Design review of a minibinder against a THAP4-like heme-binding beta-barrel protein

The binder covered a patch of beta strands and adjoining loops where aromatic side chains lay among charged and polar ones. This surface belonged to a THAP4-like heme-binding beta-barrel domain-containing protein from Gammaproteobacteria. All structures and outcomes here were computed predictions, not laboratory measurements.

Target sequence: MKIIWGLLIAFMSISVSADPTTPSLHSFEKLEALLGDWKKEGADGDKFYISFQSTANGSVITENWIYKGASHSLTVYHRDGKNLLATHYCPQGNQPRLRLQNSDKDKGSDLSFVFQDATNPASQEASHQHSLAFEFVDEDTVIRSESYSKGGVITPSSLKLIRK

Starting binder, 73 residues: SKLERKIRETRKEIRKLKREIKIAEKKYNKRKAAVGGDESDAEVKKYKYIAEMAELDLRFAKSLLDVLLQKAQ

A model of the two together, with the target as the first chain:
Amino acid sequence: MKIIWGLLIAFMSISVSADPTTPSLHSFEKLEALLGDWKKEGADGDKFYISFQSTANGSVITENWIYKGASHSLTVYHRDGKNLLATHYCPQGNQPRLRLQNSDKDKGSDLSFVFQDATNPASQEASHQHSLAFEFVDEDTVIRSESYSKGGVITPSSLKLIRK
Amino acid sequence: SKLERKIRETRKEIRKLKREIKIAEKKYNKRKAAVGGDESDAEVKKYKYIAEMAELDLRFAKSLLDVLLQKAQ
């Protein structure tokens, strides 16, 4: 049974013949659809909105949460070869890095990121972002889902965002 | 201390927001039933909006509380 770990990793590495950089380029292009400002469905967008912006000659997309006129948190998206990374900068002062996984359209996610590691973890039990996903409903509507891990307990939440 | 006062004030705000959400959701459900599930009804929209704005404030109040408690360690 313990040999299965090594064999499964090897088979997973062999089972995909697609160009490993193509998914990250395509997925980064999907993130470009988020550029602009977004409000929570049902709200006026004055107190809270999310601003996606391009920087670094189009190689980086930033996601800035604006609450009561101040930046609350930031997520930074960029490619790393075949990978697509999302680094979150939370008010607690840790920086979880999430890595893009294959999208599962049957589950309604177009982009799905999962926790890889973090800098400045206060402890193993400290709260950090665990997952992040986007479902593009149309050009002006996106569902942003995330989860946080604290002491091994995973707490999900989501926002239905409407373009401002 | 200032920190302890801020923690108490933030916990009080969280309790207030939770009550506001519960009340607004109750009114939303009552009105929605009265109009046969019509989400376009003006009062259905009003109570949904009140609940969603309070939920937003609750999210950020919880985030603030987490930061304050981390500082108190």
């Amino acid at each position: 049974m313990k040999i299965i770990w090594g064999l499964l990793i090897a088979f997973m590495s062999i089972s995909v013949s697609a160009d490993p950089t193509t998914p990250s380029l395509h997925s980064f292009e999907k993130l470009e659809a988020l550029l602009g400002d977004w409000k929570k469905e049902g709200a006026d967008g004055d107190k809270f909105y999310i601003s996606f912006q391009s920087t670094a000659n189009g190689s980086v997309i930033t996601e800035n949460w604006i609450y009561k006129g101040a930046s609350h948190s930031l997520t930074v998206y960029h490619r790393d070869g075949k990978n697509l990374l999302a680094t979150h900068y939370c008010p607690q002062g840790n920086q979880p890095r999430l890595r893009l996984q294959n999208s599962d359209k049957d589950k309604g996610s177009d982009l799905s990121f999962v926790f890889q590691d973090a800098t400045n973890p206060a402890s193993q039990e400290a709260s950090h972002q665990h997952s992040l996903a986007f479902e593009f409903v149309d050009e002006d509507t996106v569902i942003r889902s995330e989860s946080y891990s604290k002491g091994g307990v995973i707490t999900p939440s989501s926002l239905k965002l409407i373009r401002k | 201390s200032k920190l302890e006062r801020k923690i108490r004030e933030t916990r009080k705000e969280i309790r207030k927001l939770k009550r506001e959400i519960k009340i607004a959701e109750k009114k939303y459900n009552k009105r929605k039933a009265a109009v046969g599930g019509d989400e376009s009804d003006a009062e259905v929209k009003k109570y949904k909006y009140i609940a969603e704005m309070a939920e937003l404030d609750l999210r950020f109040a919880k985030s603030l509380l987490d930061v304050l408690l981390q500082k108190a360690q």

The binder met the target with its second helix, where every edit lay unless noted otherwise. Its Leu56, Arg59 and Phe60 faced the aromatic group formed by target Phe48, Trp65, Tyr67 and His72. On either side, binder Tyr49 reached the target loop from Gly42 to Asp44, and binder Val67 rested on target Pro91 and Gln92. Each step was made from and compared with the baseline, the best design up to that point.

1. The edit was tyrosine in place of Leu56, which had rested against target Phe48. It left the binder's predicted hold on the target far looser than the baseline's. No reliable bound arrangement emerged, and the phenol ring may have been too bulky for the space beside the target's aromatic residues.

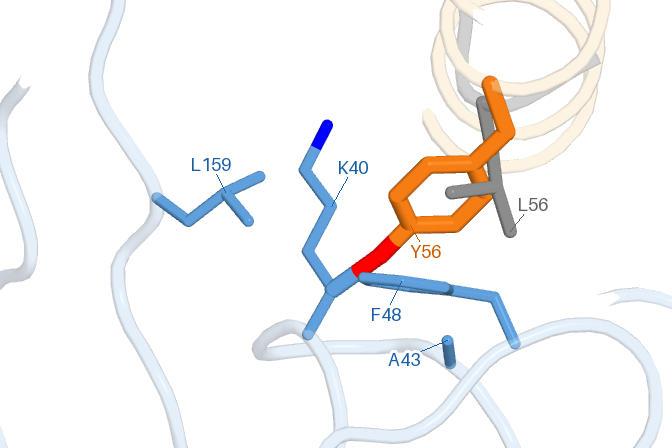
Tyrosine in place of Leu56 near target Lys40, Phe48 and Leu159, with the old side chain gray, the new one orange and target residues blue. Here and below, any dashes link polar atoms that lie close in one sampled model; only those that persist from model to model count as bonds in the text.

2. Aspartate went in place of Glu52, which had formed a salt bridge with target Lys40. With this edit present, the modelled hold stayed about the same, and the baseline was kept. The shorter acid preserved the bridge, which probably explained the tolerance, while binder Arg59 came near the like charge of target Arg144.

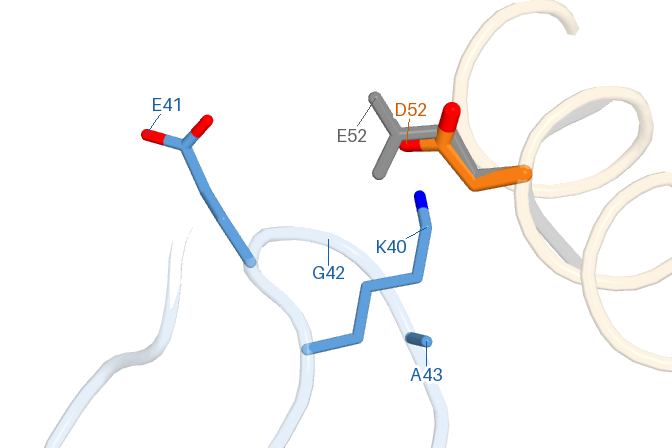
Aspartate in place of Glu52, with target Lys40, Glu41, Gly42 and Ala43.

3. This step put lysine in place of Arg19 in the first helix, aspartate in place of Gly36 and asparagine in place of Glu39 in the loop, and isoleucine in place of Phe60. Only Phe60 had made steady contact, with target Phe48, Trp65, Tyr67 and His72. The variant was predicted to be far less able to bind. It could not be placed with confidence, and losing the ring was the likeliest cause, though no edit was isolated.

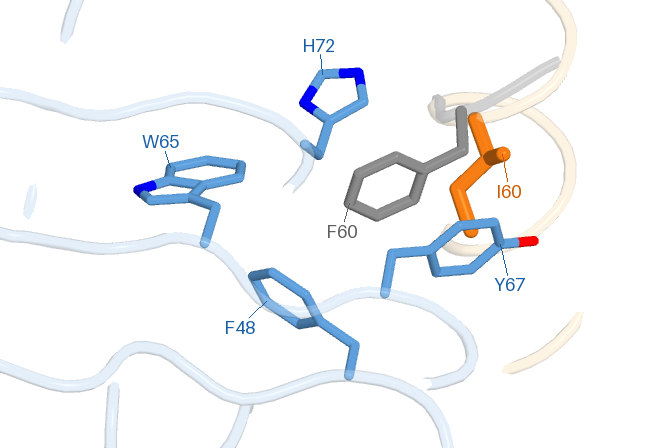
Isoleucine in place of Phe60, laid onto the earlier design's pose, with target Phe48, Trp65, Tyr67 and His72.

4. Methionine went in place of Arg59, which had lain against target Trp65 and paired with target Glu146. The variant showed better predicted binding and became the baseline. Methionine kept the Trp65 contact without the salt bridge, while binder Tyr49 settled against target Asp44 and binder Glu55 paired with target Lys40. The gain may have come from a nonpolar chain beside the indole ring or from those adjustments elsewhere.

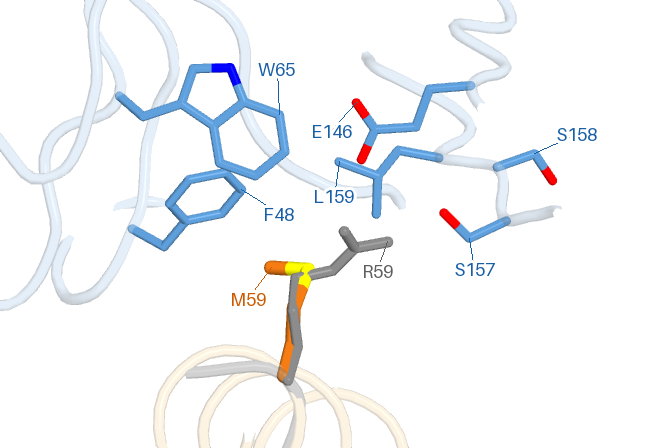
Methionine in place of Arg59, with target Trp65, Glu146 and Leu159.

5. The edit was tryptophan in place of Glu52, which had bridged to target Lys40 and touched target Gly42. It left the computed hold looser than the baseline's. The indole lay against target Glu41 and Gly42, but the bridge was gone and binder Tyr49 no longer rested on target Asp44. The new packing apparently did not repay those losses.

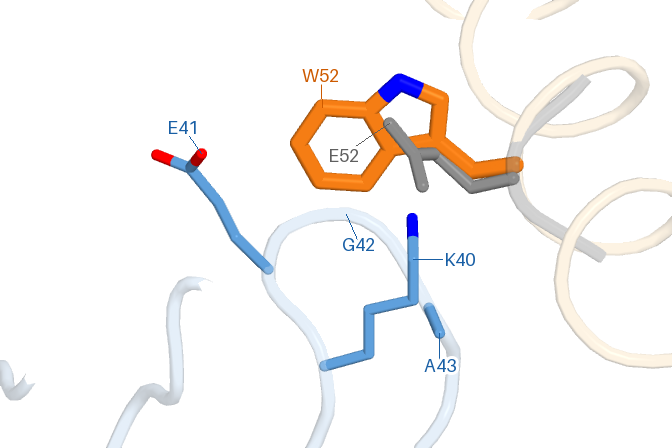
Tryptophan in place of Glu52, with target Lys40, Glu41 and Gly42.

6. This step combined histidine in place of Met53, histidine in place of Phe60, threonine in place of Ser63 and isoleucine in place of Gln70. On the target, the old residues had respectively touched Ala43 and Lys47, the aromatic group, His72, and the Gln92 backbone. With these edits present, the predicted hold loosened greatly. No dependable complex emerged. A polar ring at position 60 plausibly suited the aromatic group poorly, but the other edits could have contributed.

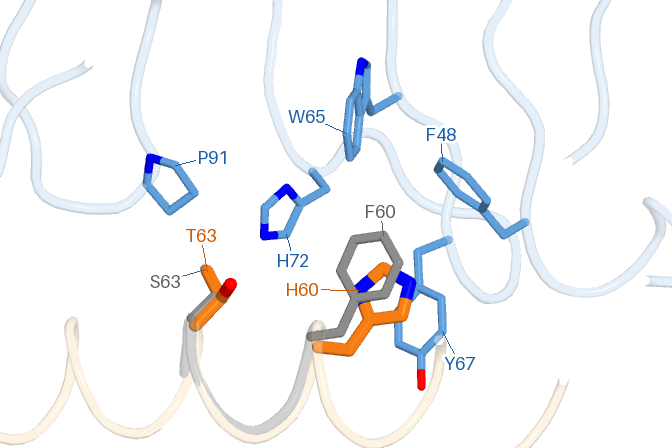
Histidine in place of Phe60 and threonine in place of Ser63, laid onto the earlier design's pose, with target Phe48, Trp65, Tyr67 and His72.

7. Arginine went in place of Met53, which had leaned on target Ala43 and Lys47. The variant was expected to be about as able to bind, and was not carried forward. Arginine paired with target Asp44 and Asp46 but lay against the positive Lys47, and contacts elsewhere lapsed, including that of binder Met59 with target Trp65. Gains and losses seemed to cancel.

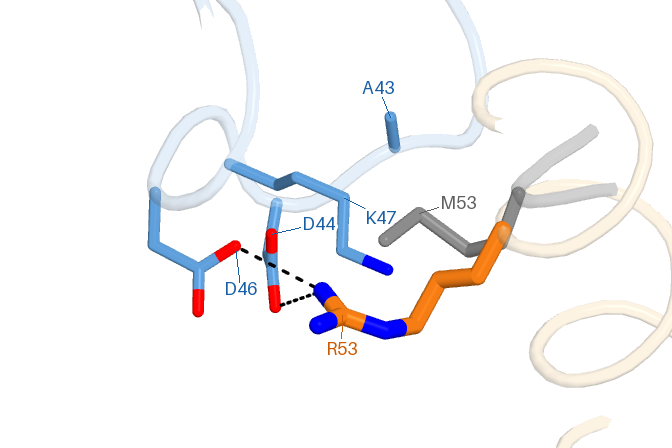
Arginine in place of Met53, with target Asp44, Asp46 and Lys47.

8. Valine in place of Ala24 and alanine in place of Val35, first-helix sites without steady target contact, accompanied lysine in place of Met59 and isoleucine in place of Phe60. Met59 had touched target Trp65, and Phe60 the whole aromatic group. The variant showed far poorer predicted binding, with no trustworthy placement. Sharing isoleucine at position 60 with step 3 cast suspicion on that edit without isolating it.

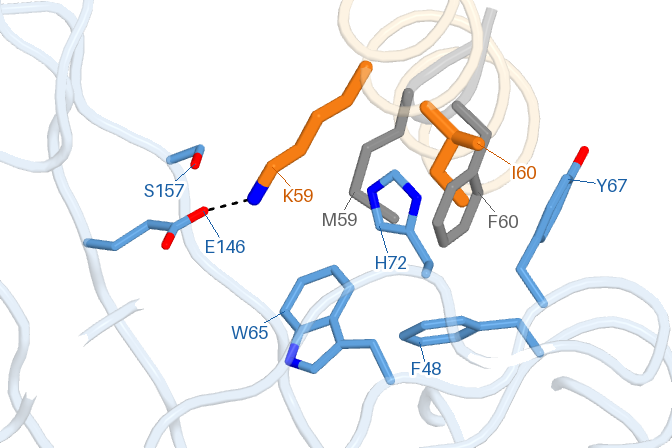
Isoleucine in place of Phe60 and lysine in place of Met59, with target Phe48, Trp65, Tyr67, His72 and Glu146.

9. The edit was aspartate in place of Met53, the neighbour of target Ala43 and Lys47. It left the modelled hold tighter, and the variant became the baseline. Aspartate formed a salt bridge with Lys47, which binder Leu56 now also touched, although binder Tyr49 and Glu55 lost their links to target Asp44 and Lys40, respectively. Complementing the charge of Lys47, as neither methionine nor arginine could, was the likely benefit.

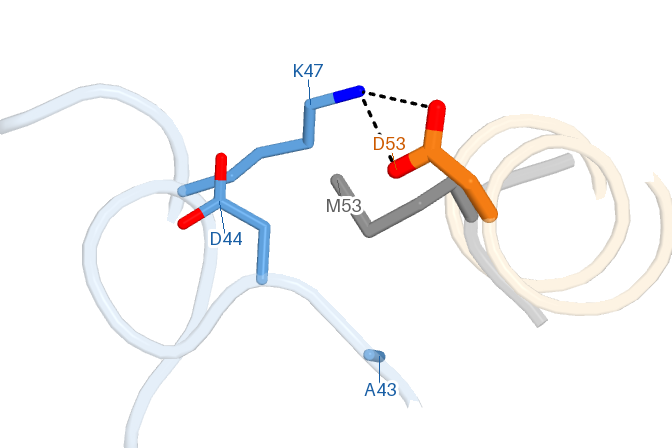
Aspartate in place of Met53, with target Ala43, Asp44 and Lys47.

10. Histidine went in place of Asp66, which had only grazed target Gln92. With this edit present, the predicted hold loosened. Histidine lay against Gln92 and hydrogen-bonded to it, so the contacts did not explain the decline.

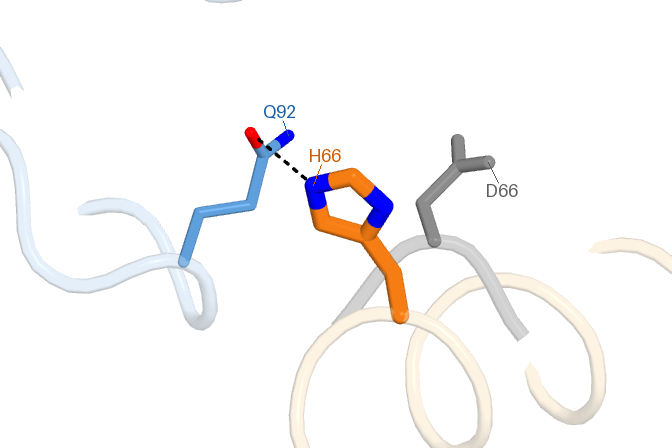
Histidine in place of Asp66, with target Gln92.

11. This step put lysine in place of Glu52, which by then only brushed target Glu41 and Gly42. The variant was predicted to be about as able to bind, and the baseline stood. Lysine rested on target Gly42 and Ala43, and binder Glu55 regained its bridge to target Lys40. Charge at position 52 appeared to matter little in this setting.

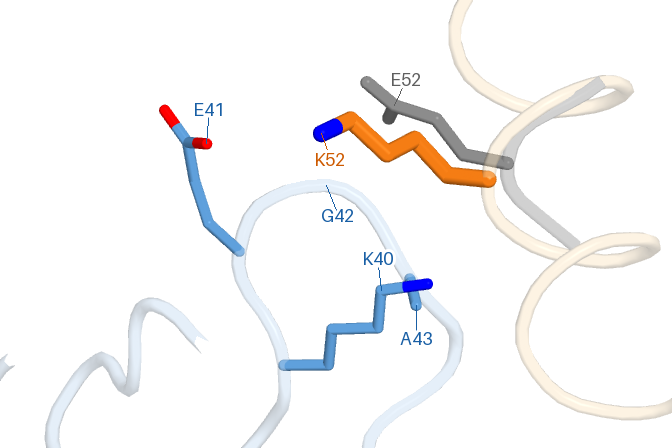
Lysine in place of Glu52, with target Lys40, Gly42 and Ala43.

12. Glycine went in place of Gln70, which had hydrogen-bonded to the backbone of target Gln92. The variant showed essentially unchanged computed binding and was not kept. Glycine made no lasting contact, suggesting that this bond near the helix end was worth little.

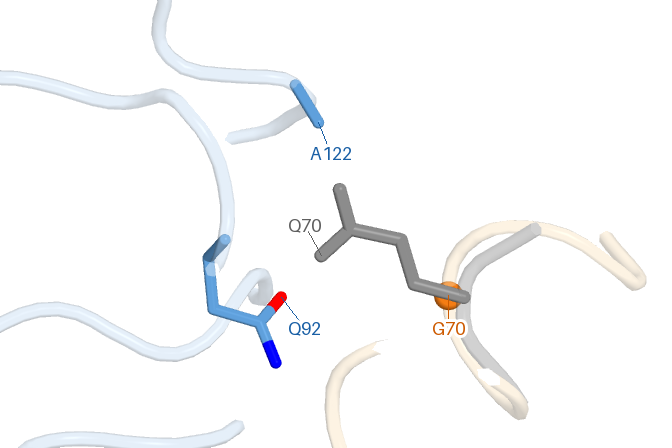
Glycine in place of Gln70, with target Gln92 and Ala122.

13. The edit was threonine in place of Asp57, which had paired with target Lys47 and hydrogen-bonded to target Tyr67. It left the predicted hold much as it was, and the baseline stood. Threonine hydrogen-bonded to Lys47, binder Asp66 engaged target Gln92, and binder Ser63 lost its bond to target His72. Binder Asp53 may have made a second acid beside Lys47 dispensable.

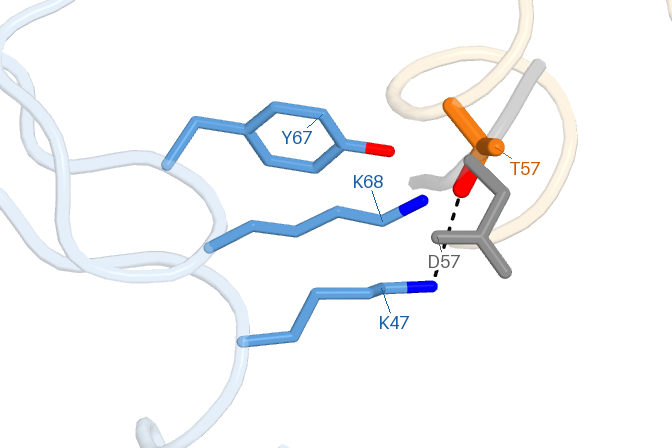
Threonine in place of Asp57, with target Lys47, Tyr67 and Lys68.

14. Phenylalanine went in place of Ser63, a hydrogen-bond partner of target His72. With this edit present, the modelled hold stayed about level, so serine remained. The ring lay against target Trp65 and His72, while binder Gln70 lost its bond to target Gln92. Added packing seemed to offset the lost polar contacts.

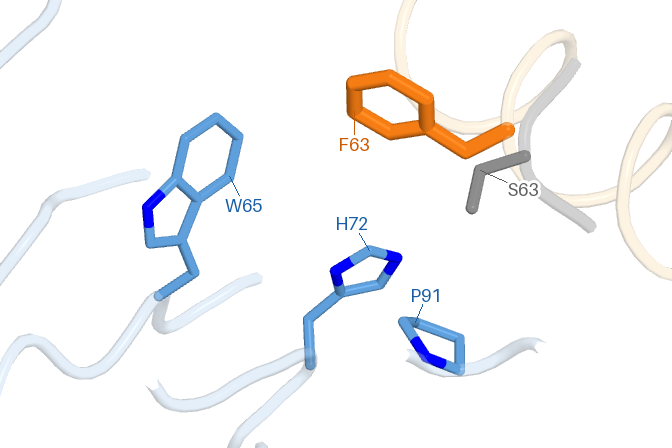
Phenylalanine in place of Ser63, with target Trp65, His72 and Pro91.

15. This step combined serine in place of Leu56, leucine in place of Phe60, glutamate in place of Ser63 and alanine in place of Val67. On the target, the old residues had respectively touched Lys47 and Phe48, the aromatic group, His72, and Pro91 and Gln92. The variant was expected to be far less able to bind. Leu60 still reached the aromatic group and Ser56 hydrogen-bonded to target Lys40, but the binder shifted, bringing its Glu13 to target Lys47 and Lys68 and breaking its Asp53 salt bridge. Reduced nonpolar bulk probably loosened the fit, though no single edit could be blamed.

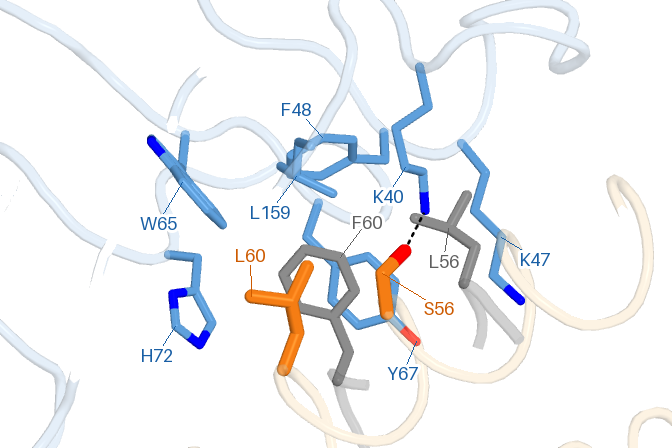
Leucine in place of Phe60 and serine in place of Leu56, with target Lys40, Lys47, Phe48, Trp65, Tyr67 and His72.

16. Glutamine went in place of Asp66, which had scarcely reached target Gln92. The variant showed about the same predicted binding and was not adopted. Glutamine only skimmed target Gln92 and Lys150, consistent with a marginal role for either side chain.

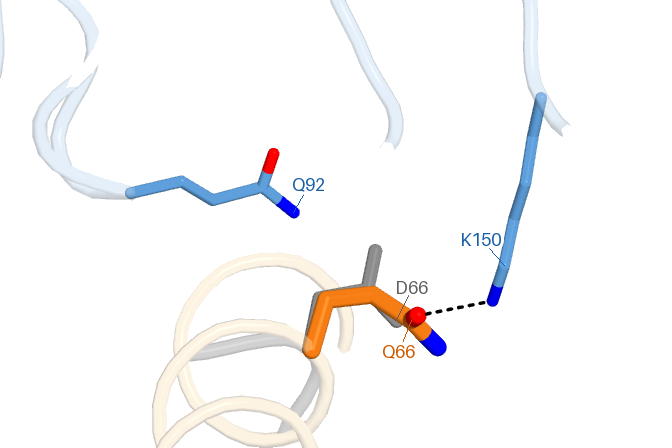
Glutamine in place of Asp66, with target Gln92 and Lys150.

17. The edit was tyrosine in place of Phe60, which had contacted the target's whole aromatic group. It left the computed hold far looser. Tyrosine kept target Tyr67 and His72 but lost Phe48 and Trp65, and the hydrogen bonds of binder Ser63 and Gln70 lapsed. The site apparently could not accommodate the added hydroxyl without displacing the ring.

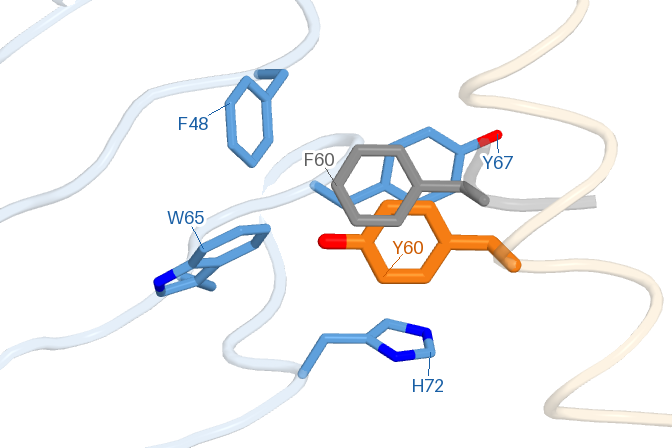
Tyrosine in place of Phe60, with target Phe48, Trp65, Tyr67 and His72.

18. Serine went in place of Phe60, which had nestled among the same target rings. With this edit present, the predicted hold loosened sharply. The binder found no convincing position, presumably because a small polar side chain could not supply the lost packing.

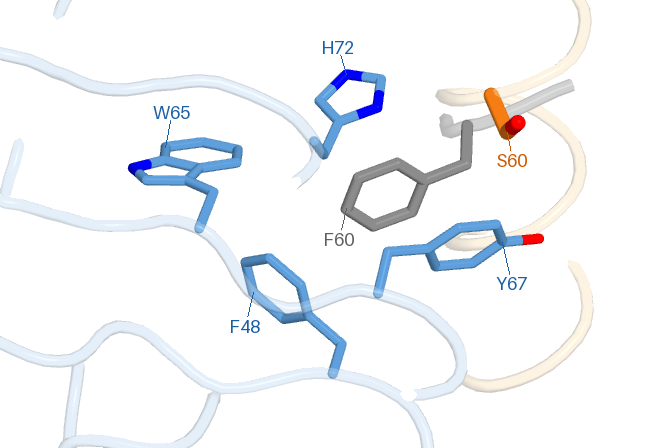
Serine in place of Phe60, with target Phe48, Trp65, Tyr67 and His72.

19. This step combined phenylalanine in place of Lys48, serine in place of Glu52, isoleucine in place of Leu56 and arginine in place of Met59. Lys48 had lacked steady contact, Glu52 had brushed target Glu41 and Gly42, Leu56 had touched target Lys47 and Phe48, and Met59 target Trp65. The variant was predicted to be better able to bind and became the baseline. The binder's new Phe48 covered target Glu41 and Gly42, Ser52 hydrogen-bonded to the Glu41 backbone, and Ile56 fitted against target Lys40, Phe48 and Tyr67. Arg59 touched target Trp65 and Leu159, paired with Glu146 and bonded to the Ser158 backbone. Since methionine had outdone arginine in step 4, either the new neighbours changed that preference or their gains outweighed its cost.

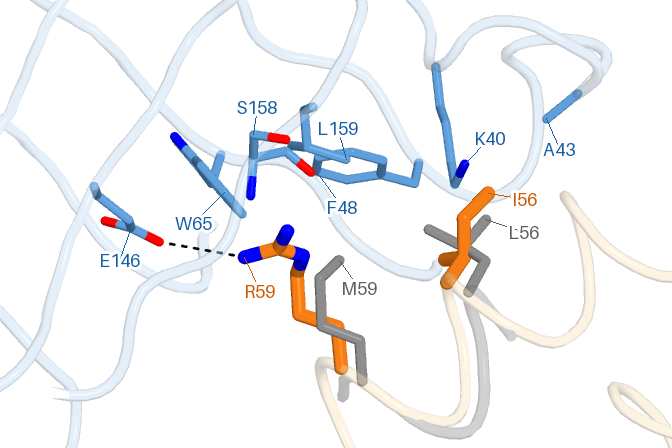
Isoleucine in place of Leu56 and arginine in place of Met59, with target Lys40, Phe48, Trp65, Glu146, Ser158 and Leu159.

The design from step 19 was the best overall, with far better predicted binding than the start. It carried Phe48, Ser52, Asp53 and Ile56, with position 59 back at its original arginine.

Final binder: SKLERKIRETRKEIRKLKREIKIAEKKYNKRKAAVGGDESDAEVKKYFYIASDAEIDLRFAKSLLDVLLQKAQ

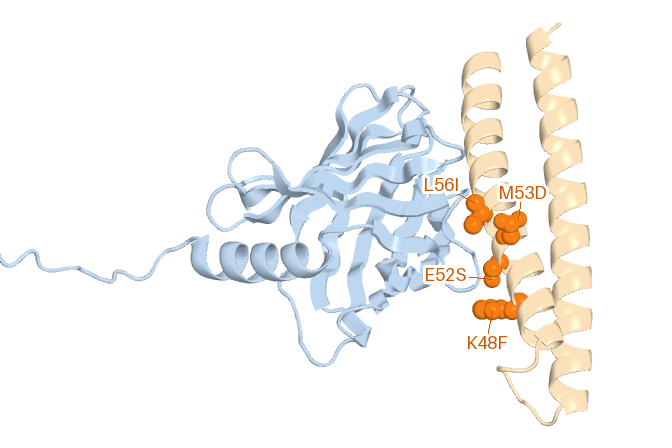
The whole final complex, with the target pale blue, the binder pale orange and side chains that differ from the start as orange spheres.

Above all, the predictions favored phenylalanine at binder position 60, set against target Phe48, Trp65, Tyr67 and His72. Tyrosine or serine there was very costly, as was every combination that replaced it. They also favored a branched aliphatic side chain at 56, beside target Phe48, and an acid at 53, facing target Lys47. Position 59 suited methionine or arginine lying along target Trp65. Phenylalanine at 48 and serine at 52, against the target's Glu41 and Gly42 loop, had support only as part of a combination.

Binder positions 57, 63 and 70 each tolerated the one substitution tested alone. The predictions argued against tyrosine at 56, tryptophan at 52 and histidine at 66, and favored preserving the central nonpolar fit over simply adding contacts at the rim.